Scientist: A phenylalanine juts from a helix of our target, a response regulator from an unclassified Mesorhizobium, with two leucines nearby. The target sequence is: MALDDRACCPTRTPSANPNESRVGQPVAAALPTRILVVEDDFLISLEMESTLTAAGFEVVVVGSGEEALDSAAADRPDLVVMDIRLSGAMDGIQTALELFRIYGLRSVFATAHSDSDVRARAAPAEPLGWLVKPYTPASLLSAIRSALRSGSSSAG

The starting design is a 67-residue minibinder: SAARAEALRMFLLLARRVGIDPRPLERLLRDPGATGEEIRRVVEREYRDYPQMEEFAERLVREIEAQ

The predicted pose of the binder on its target:
């Protein structure tokens, strides 16, 4: 089965009629950065969403690896925040590897422990950062902003 | 307070996620004098069928009572 996002098809949609959209073109710089949060703990995900939306990000929250794949297929995020421990069939590292393989999406991992074994498992997904629990709203935002600087900001 | 403002923001997001009427608890969160017992009582009365609300309320009351 071939996954076709490696071609540069539809990542930037110029399909608007040039004369129709010359003045009314959406300003891409006005679109908020979209973050996919993959977290199965209800309160943790609520706190993350609250923090990130207050900072001006557009946020989608899903509770499983399967939902993360479905969400990214439907509407690609710019960045993923990935809890390593997910209770479904896929853990967070497996999910991040699939998102990277299929879409080139990179993740900031949220974890209680980021020892050498965890980092080695995650390395093929080219992580953008690590957020060690417990974290504060400030450290979450710092990790996200750092990830956006080090990753490609052209994900628009 | 800042804690109550954050709690209100979180609750409004929760209400949107779950599809519940936020007004009963929103009113209490805007009242700086509302106690943890009053919050627990409103949640038991108005949001009893929503396990997400029970979980949220327990966290919220713990934070208020730690003040």
């Amino acid at each position: 089965m071939a996954l076709d996002d490696r071609a540069c098809c539809p990542t930037r949609t110029p399909s608007a009629n040039p004369n129709e959209s010359r003045v009314g073109q959406p300003v891409a710089a006005a679109l908020p950065t979209r973050i996919l949060v993959v977290e199965d703990d209800f309160l943790i995900s609520l706190e993350m969403e609250s923090t990130l939306t207050a900072a001006g990000f557009e946020v989608v929250v899903v509770g499983s690896g399967e939902e993360a794949l479905d969400s990214a297929a439907a509407d690609r995020p710019d960045l993923v925040v990935m809890d390593i421990r997910l209770s479904g069939a896929m853990d967070g590292i497996q999910t991040a590897l699939e998102l990277f393989r299929i879409y080139g999406l990179r993740s900031v991992f949220a974890t209680a422990h980021s020892d050498s074994d965890v980092r080695a498992r995650a390395a093929p997904a080219e992580p953008l950062g690590w957020l060690v629990k417990p974290y504060t709203p400030a450290s979450l935002l710092s990790a996200i902003r750092s990830a956006l600087r080090s990753g490609s900001s052209s994900a628009g | 307070s800042a804690a109550r403002a954050e709690a209100l923001r979180m609750f409004l997001l929760l209400a949107r996620r779950v599809g519940i009427d936020p007004r009963p608890l929103e009113r209490l969160l805007r009242d700086p004098g509302a106690t943890g017992e009053e919050i627990r009582r409103v949640v038991e009365r108005e949001y009893r069928d929503y396990p997400q609300m029970e979980e949220f309320a327990e966290r919220l009351v713990r934070e208020i009572e730690a003040q």

How does it meet that helix?

Colleague: All the structures and binding outcomes here are computed predictions, not measurements. From binder helix 1, R9, M10, L13, L14 and R17 line the target's surface from F42 to A54. From helix 4, Q52, E55, F56 and R59 cover the target's F42, L43, L46 and E47.

Scientist: Take F to T at position 11 with R to F at position 59. F11 has no lasting target contact, while R59 lies against the target's L43 and forms a salt bridge with E47. What happens?

Colleague: Predicted affinity rises, and both edits are carried forward. F59 rests on the target's L43 and E47 without the salt bridge, while binder E55 gains target F42 and binder F56 leaves L43. A ring may cover the leucine better, though T11 could also contribute.

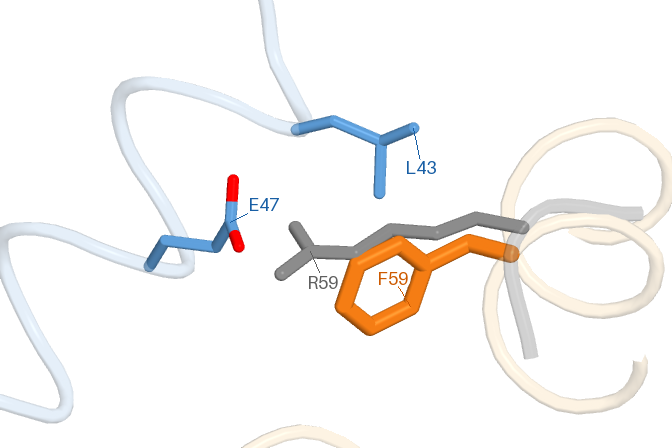
R to F at position 59 beside target L43 and E47, with the old side chain gray, the new one orange and target residues blue. Dashes in these pictures mark polar contacts in a single prediction; the description keeps to bonds found in a majority of the models.

Scientist: What about R to V at position 17? The arginine hydrogen-bonds to the side chain and backbone of the target's S45, touches L46 and V61, and pairs with E49.

Colleague: That comes out far behind in the prediction, with no reliable placement on the target. Valine is short and nonpolar, so it presumably cannot replace the hydrogen bonds or the salt bridge.

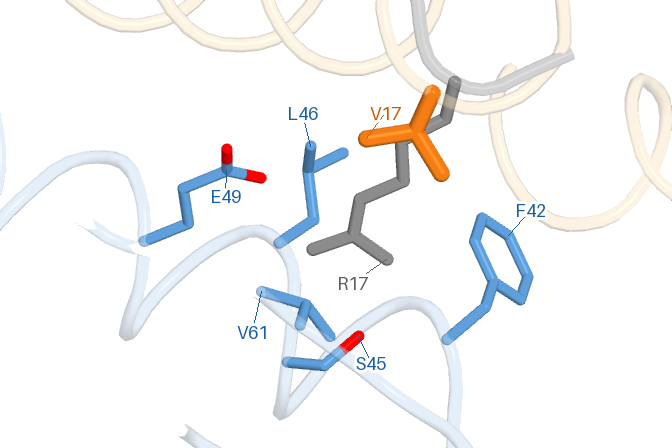
R to V at position 17, overlaid on the earlier pose, with target F42, S45, L46, E49 and V61.

Scientist: And M to N at position 10 with Q to I at position 52? M10 sits against the target's L46 and E47, and Q52 against its F42.

Colleague: The pair is predicted to impair binding severely, leaving no trustworthy arrangement of the complex. Asparagine may be too short and polar to cover the target's L46, but the two effects cannot be separated.

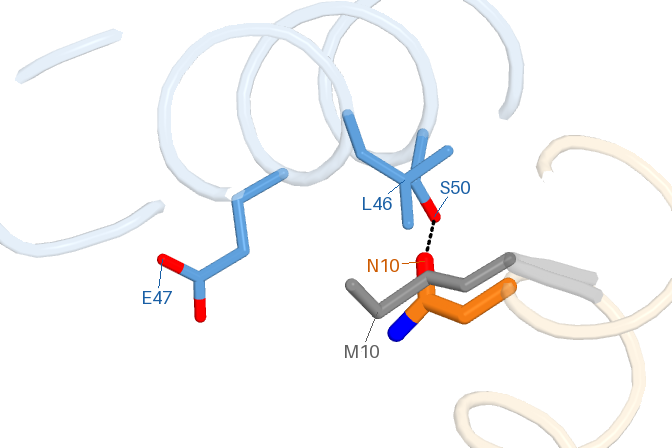
M to N at position 10, with target L46, E47 and S50.

Scientist: Consider L to R at position 12 and Q to E at position 52. L12 makes no regular contact with the target, and Q52 touches its F42.

Colleague: This is expected to help, and it becomes the best design so far. R12 stays off the interface and E52 still touches the target's F42, so contacts don't explain the gain. The new charges might favor the binder's own fold.

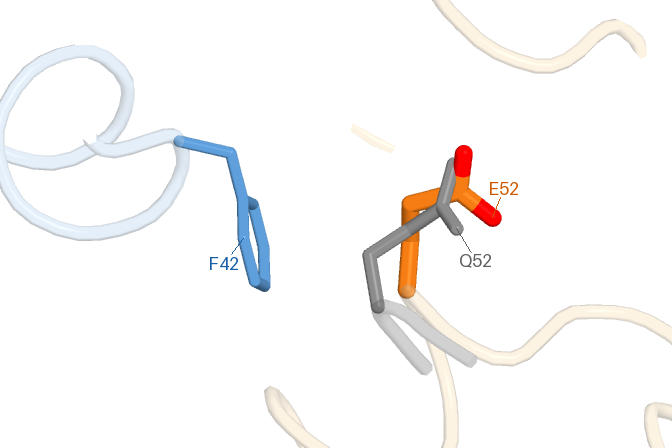
Q to E at position 52, with target F42.

Scientist: In helix 4, E55 touches the target's F42 and F56 touches its L46. How about E to A at position 55 with F to V at position 56?

Colleague: Predicted affinity falls. A55 only grazes the target's L43, and V56 meets its F42. Binder L13 and V18 pick up target L46 and F42 respectively, but binder R9 loses target S50, and M10 loses target E47. The smaller side chains may let the binder shift into a poorer fit.

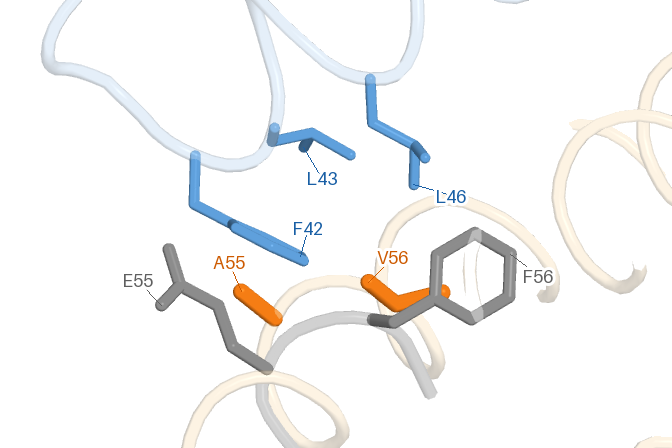
F to V at position 56 and E to A at position 55, with target F42, L43 and L46.

Scientist: Suppose E to A at position 55 comes with E to M at position 6. E55 touches the target's F42, and E6, in helix 1, hydrogen-bonds to its S50.

Colleague: That is expected to hurt. A55 still reaches the target's F42, but M6 merely brushes its E47, S50 and T51. Trading a hydrogen bond for loose contact is a plausible cost, although alanine may share the blame.

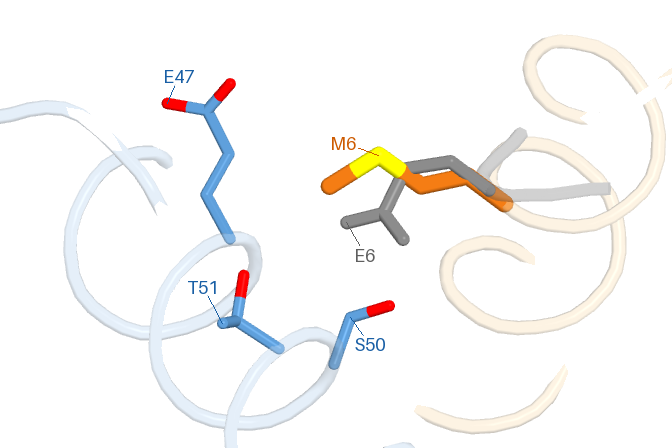
E to M at position 6, with target E47, S50 and T51.

Scientist: What does M to L at position 10 do alone, where methionine covers the target's L46 and E47?

Colleague: Predicted affinity falls sharply. L10 keeps the target's L46 but exchanges E47 for S50. Binder R9 stops resting on that serine, and binder E55 loses target F42. Being hydrophobic is apparently not enough: methionine's flexible, unbranched chain probably fits where a branched one disturbs its neighbors.

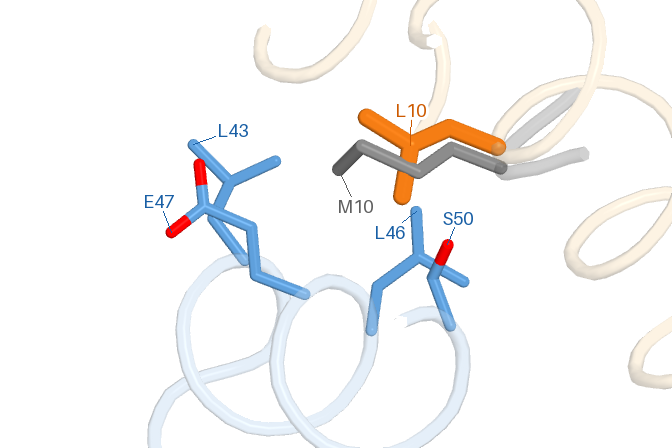
M to L at position 10, with target L43, L46, E47 and S50.

Scientist: How do R to P at position 17 and F to E at position 56 fare? R17 engages the target's S45, L46, E49 and V61, and F56 leans on its L46.

Colleague: They are predicted to diminish binding greatly, and no dependable complex emerges. Proline can disrupt a helix and cannot make arginine's polar bonds, while glutamate would put charge beside a leucine. Either could be responsible.

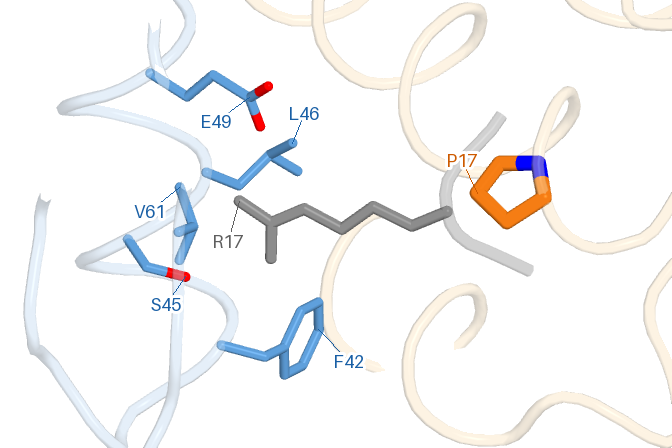
R to P at position 17, overlaid on the earlier pose, with target F42, S45, L46, E49 and V61.

Scientist: And V to L at position 18? That helix 1 valine has no consistent contact with the target.

Colleague: The design comes out ahead in the prediction, so L18 is carried forward. Leucine has no consistent target contact either. It might stabilize the binder, since it favors helices more than valine does, but the contacts offer no explanation.

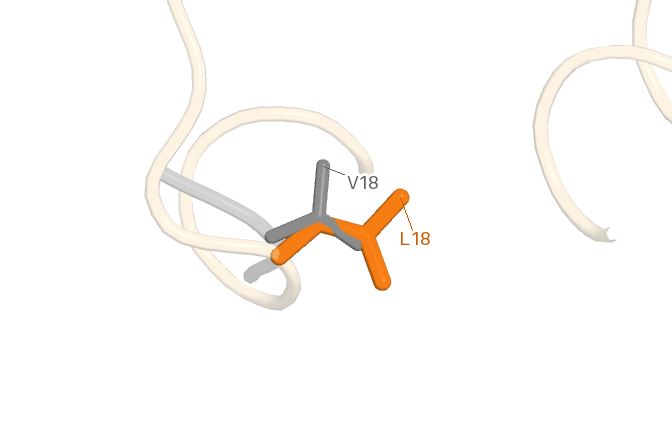
V to L at position 18, with no target residue near enough to show.

Scientist: What about E to Q at position 52, restoring glutamine where glutamate touches the target's F42?

Colleague: Predicted affinity is essentially unchanged, and E52 stays. Glutamine touches the same ring, so charge seems unimportant here. That suggests the earlier gain owed more to R12 than to E52.

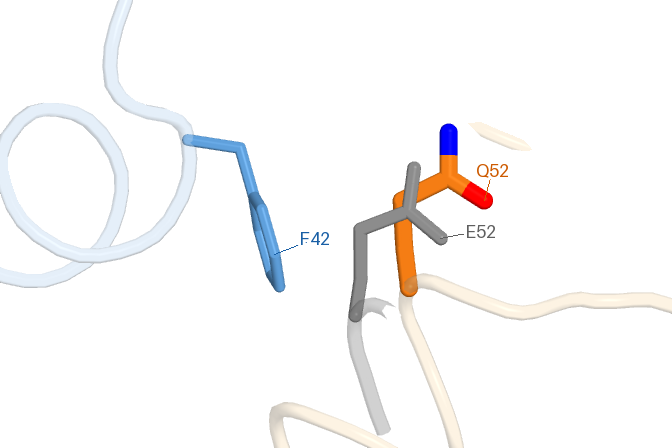
E to Q at position 52, with target F42.

Scientist: Take M to H at position 10 with R to K at position 17. M10 covers the target's L46 and E47, while R17 bonds to its S45 and E49 and touches L46 and V61.

Colleague: Together they are expected to hurt badly, and the binder's placement becomes uncertain. Lysine keeps the charge but lacks arginine's broad hydrogen-bonding head, and histidine is stiffer and more polar than methionine. Both differences could matter.

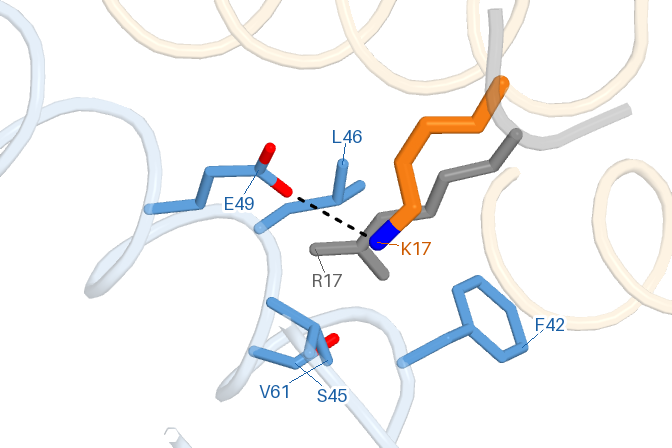
R to K at position 17, with target F42, S45, L46, E49 and V61.

Scientist: How about E to R at position 55 with F to I at position 59? E55 meets the target's F42, and F59 its L43 and E47.

Colleague: The prediction puts this far behind the best design so far, without a credible bound arrangement. Isoleucine may cover less than the ring does, and the charge reversal may unsettle helix 4, but neither edit is isolated.

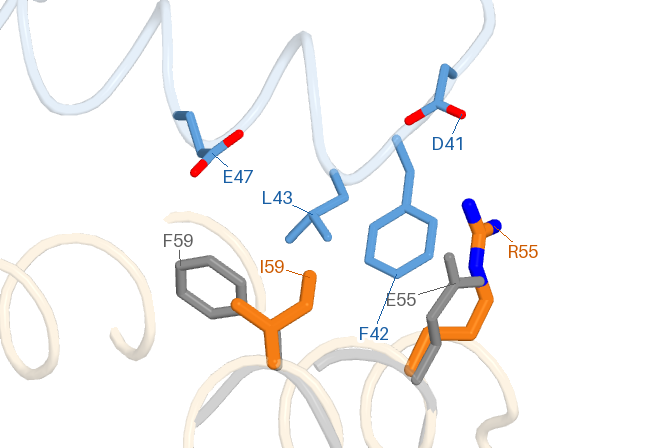
F to I at position 59 and E to R at position 55, overlaid on the earlier pose, with target D41, F42, L43 and E47.

Scientist: Consider L to F at position 14 and F to R at position 59. L14 lies against the target's F42 and L46, and F59 against its L43 and E47.

Colleague: Predicted affinity drops steeply. Both positions keep their partners, and R59 regains the salt bridge with the target's E47. Target F42 gains binder R17 but loses binder E55. The bulkier F14 may crowd the site, or the ring at 59 may be missed; the salt bridge doesn't make up the difference.

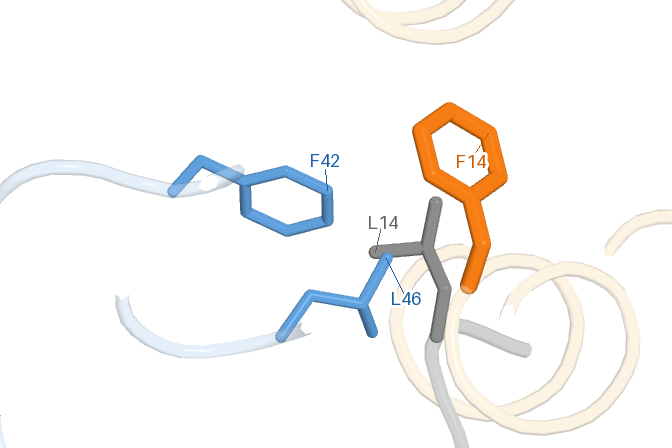
L to F at position 14, with target F42 and L46.

Scientist: And F to Y at position 59, where the ring rests on the target's L43 and E47?

Colleague: The two come out about level in the prediction, so F59 remains. Tyrosine keeps both contacts and adds a hydrogen bond to the target's E47. The ring probably supplies what matters, while the extra bond may only replace one with water.

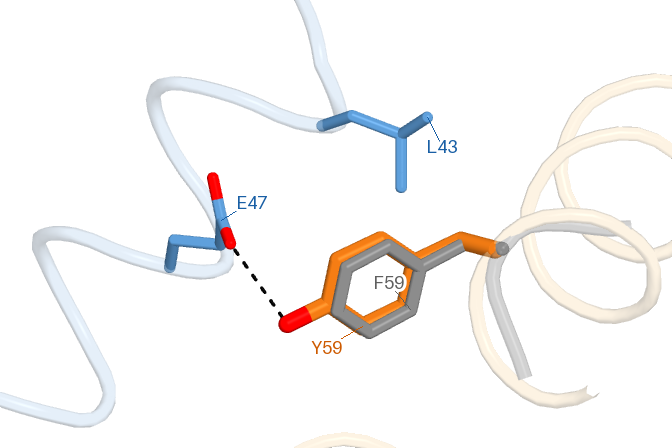
F to Y at position 59, with the old binder overlaid on the new pose beside target L43 and E47.

Scientist: What of R to Q at position 9 with E to I at position 52? R9 hydrogen-bonds to the target's S50 and touches its A54, and E52 touches its F42.

Colleague: This is predicted to impair binding greatly. I52 still meets the target's F42, but Q9 only skims its S50, T53 and A54, without the hydrogen bond. Glutamine may lack the reach, though isoleucine could also be costly.

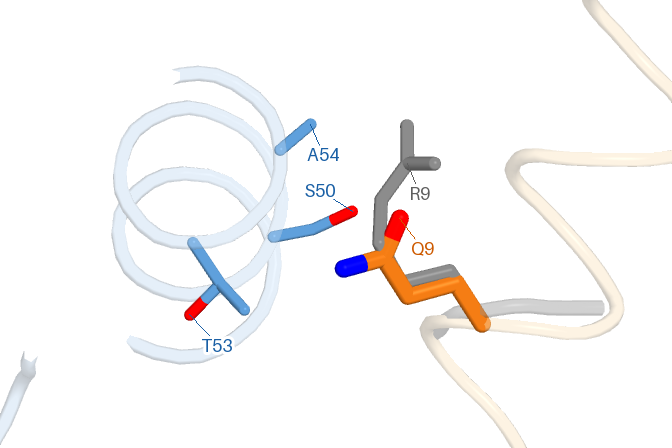
R to Q at position 9, with target S50, T53 and A54.

Scientist: Suppose E to I at position 52 comes with E to Y at position 55. Both glutamates touch the target's F42.

Colleague: A large fall in affinity is predicted. Both replacements touch that ring, but binder L14 loses it. Added hydrophobic bulk on helix 4 may displace a more useful contact from helix 1.

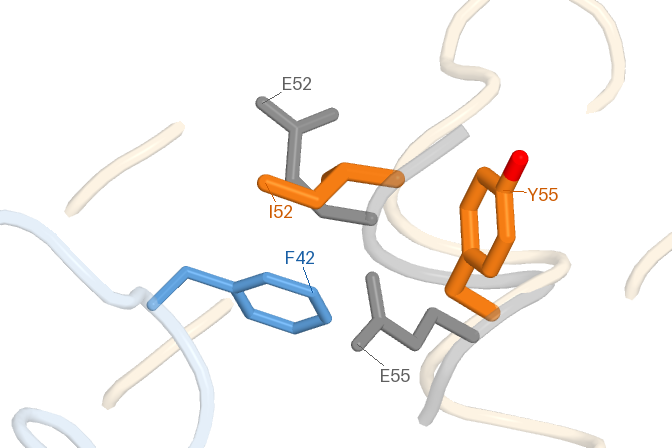
E to Y at position 55 and E to I at position 52, with target F42.

Scientist: How about T to F at position 11 with E to Q at position 38, in helix 3? Neither old residue maintains contact with the target.

Colleague: That design comes out far behind in the prediction. The new residues also stay off the interface, yet binder R17 no longer nestles against target S45, and binder F59 loses target E47. An indirect effect through the binder's fold seems likely, from either edit.

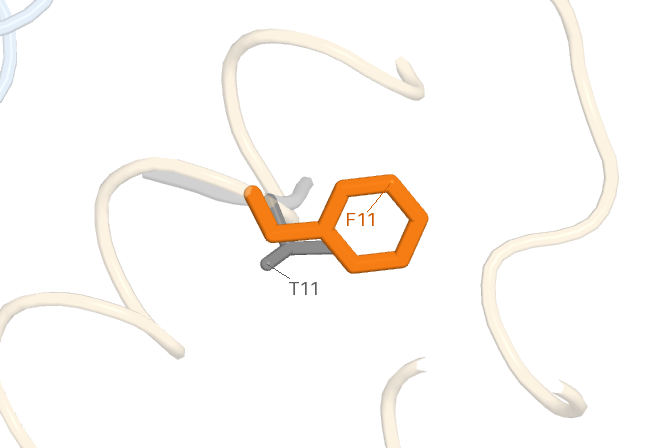
T to F at position 11, with no target residue near enough to show.

Scientist: And L to V at position 14, where leucine touches the target's F42 and L46?

Colleague: It is predicted to diminish binding, so L14 stays. Valine keeps both partners, while binder F56 reaches target F42 and binder E55 comes near the target's like-charged D41. The shorter side chain may draw the binder into a less favorable position.

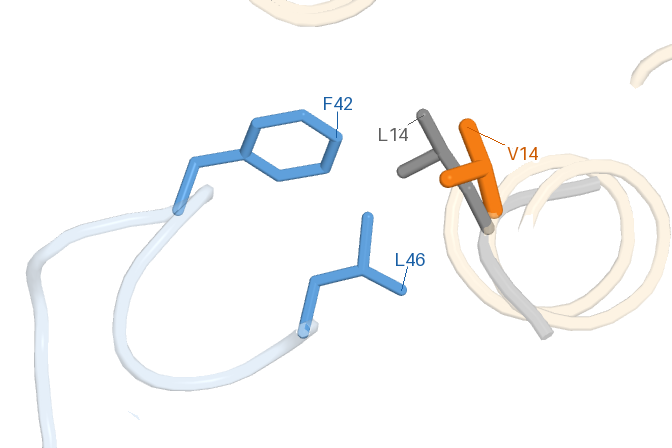
L to V at position 14, with target F42 and L46.

Scientist: Which design is best overall?

Colleague: The one carrying T11, R12, L18, E52 and F59. It comes out far ahead of the start in the prediction, with a confidently modelled interface. Its sequence is: SAARAEALRMTRLLARRLGIDPRPLERLLRDPGATGEEIRRVVEREYRDYPEMEEFAEFLVREIEAQ

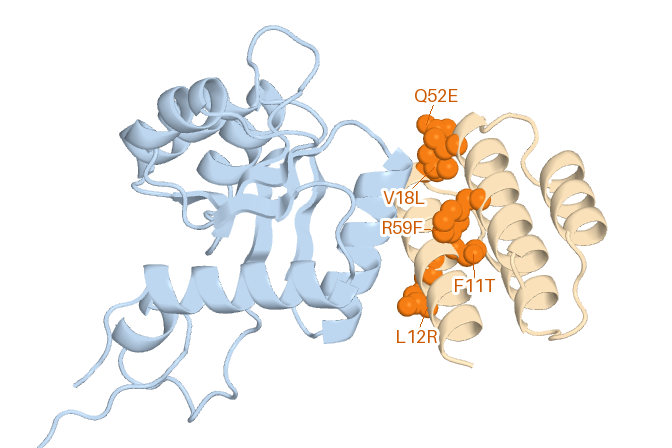
The final complex, with the target pale blue, the binder pale orange and side chains that differ from the start as orange spheres.

Scientist: So what does this target want from a binder?

Colleague: The predictions favor well-fitted hydrophobic cover over the target's F42, L43 and L46, bordered by polar bonds. On binder helix 1, that means flexible methionine at 10, leucine at 14, and arginine at 17 to engage the target's S45 and E49. Arginine at 9 probably helps by reaching the target's S50, which binder L13 also touches.

On helix 4, they favor phenylalanine or tyrosine at 59 and glutamate or glutamine at 52. F56 and E55 look worth keeping, though that evidence comes from paired edits. Away from the interface, they favor L18 and, less certainly, T11 and R12.

They argue against valine at binder positions 14 or 17, leucine at 10, and loading 52 and 55 with hydrophobic bulk. An added hydrogen bond or salt bridge does not guarantee higher predicted affinity, so shape deserves as much attention as chemistry.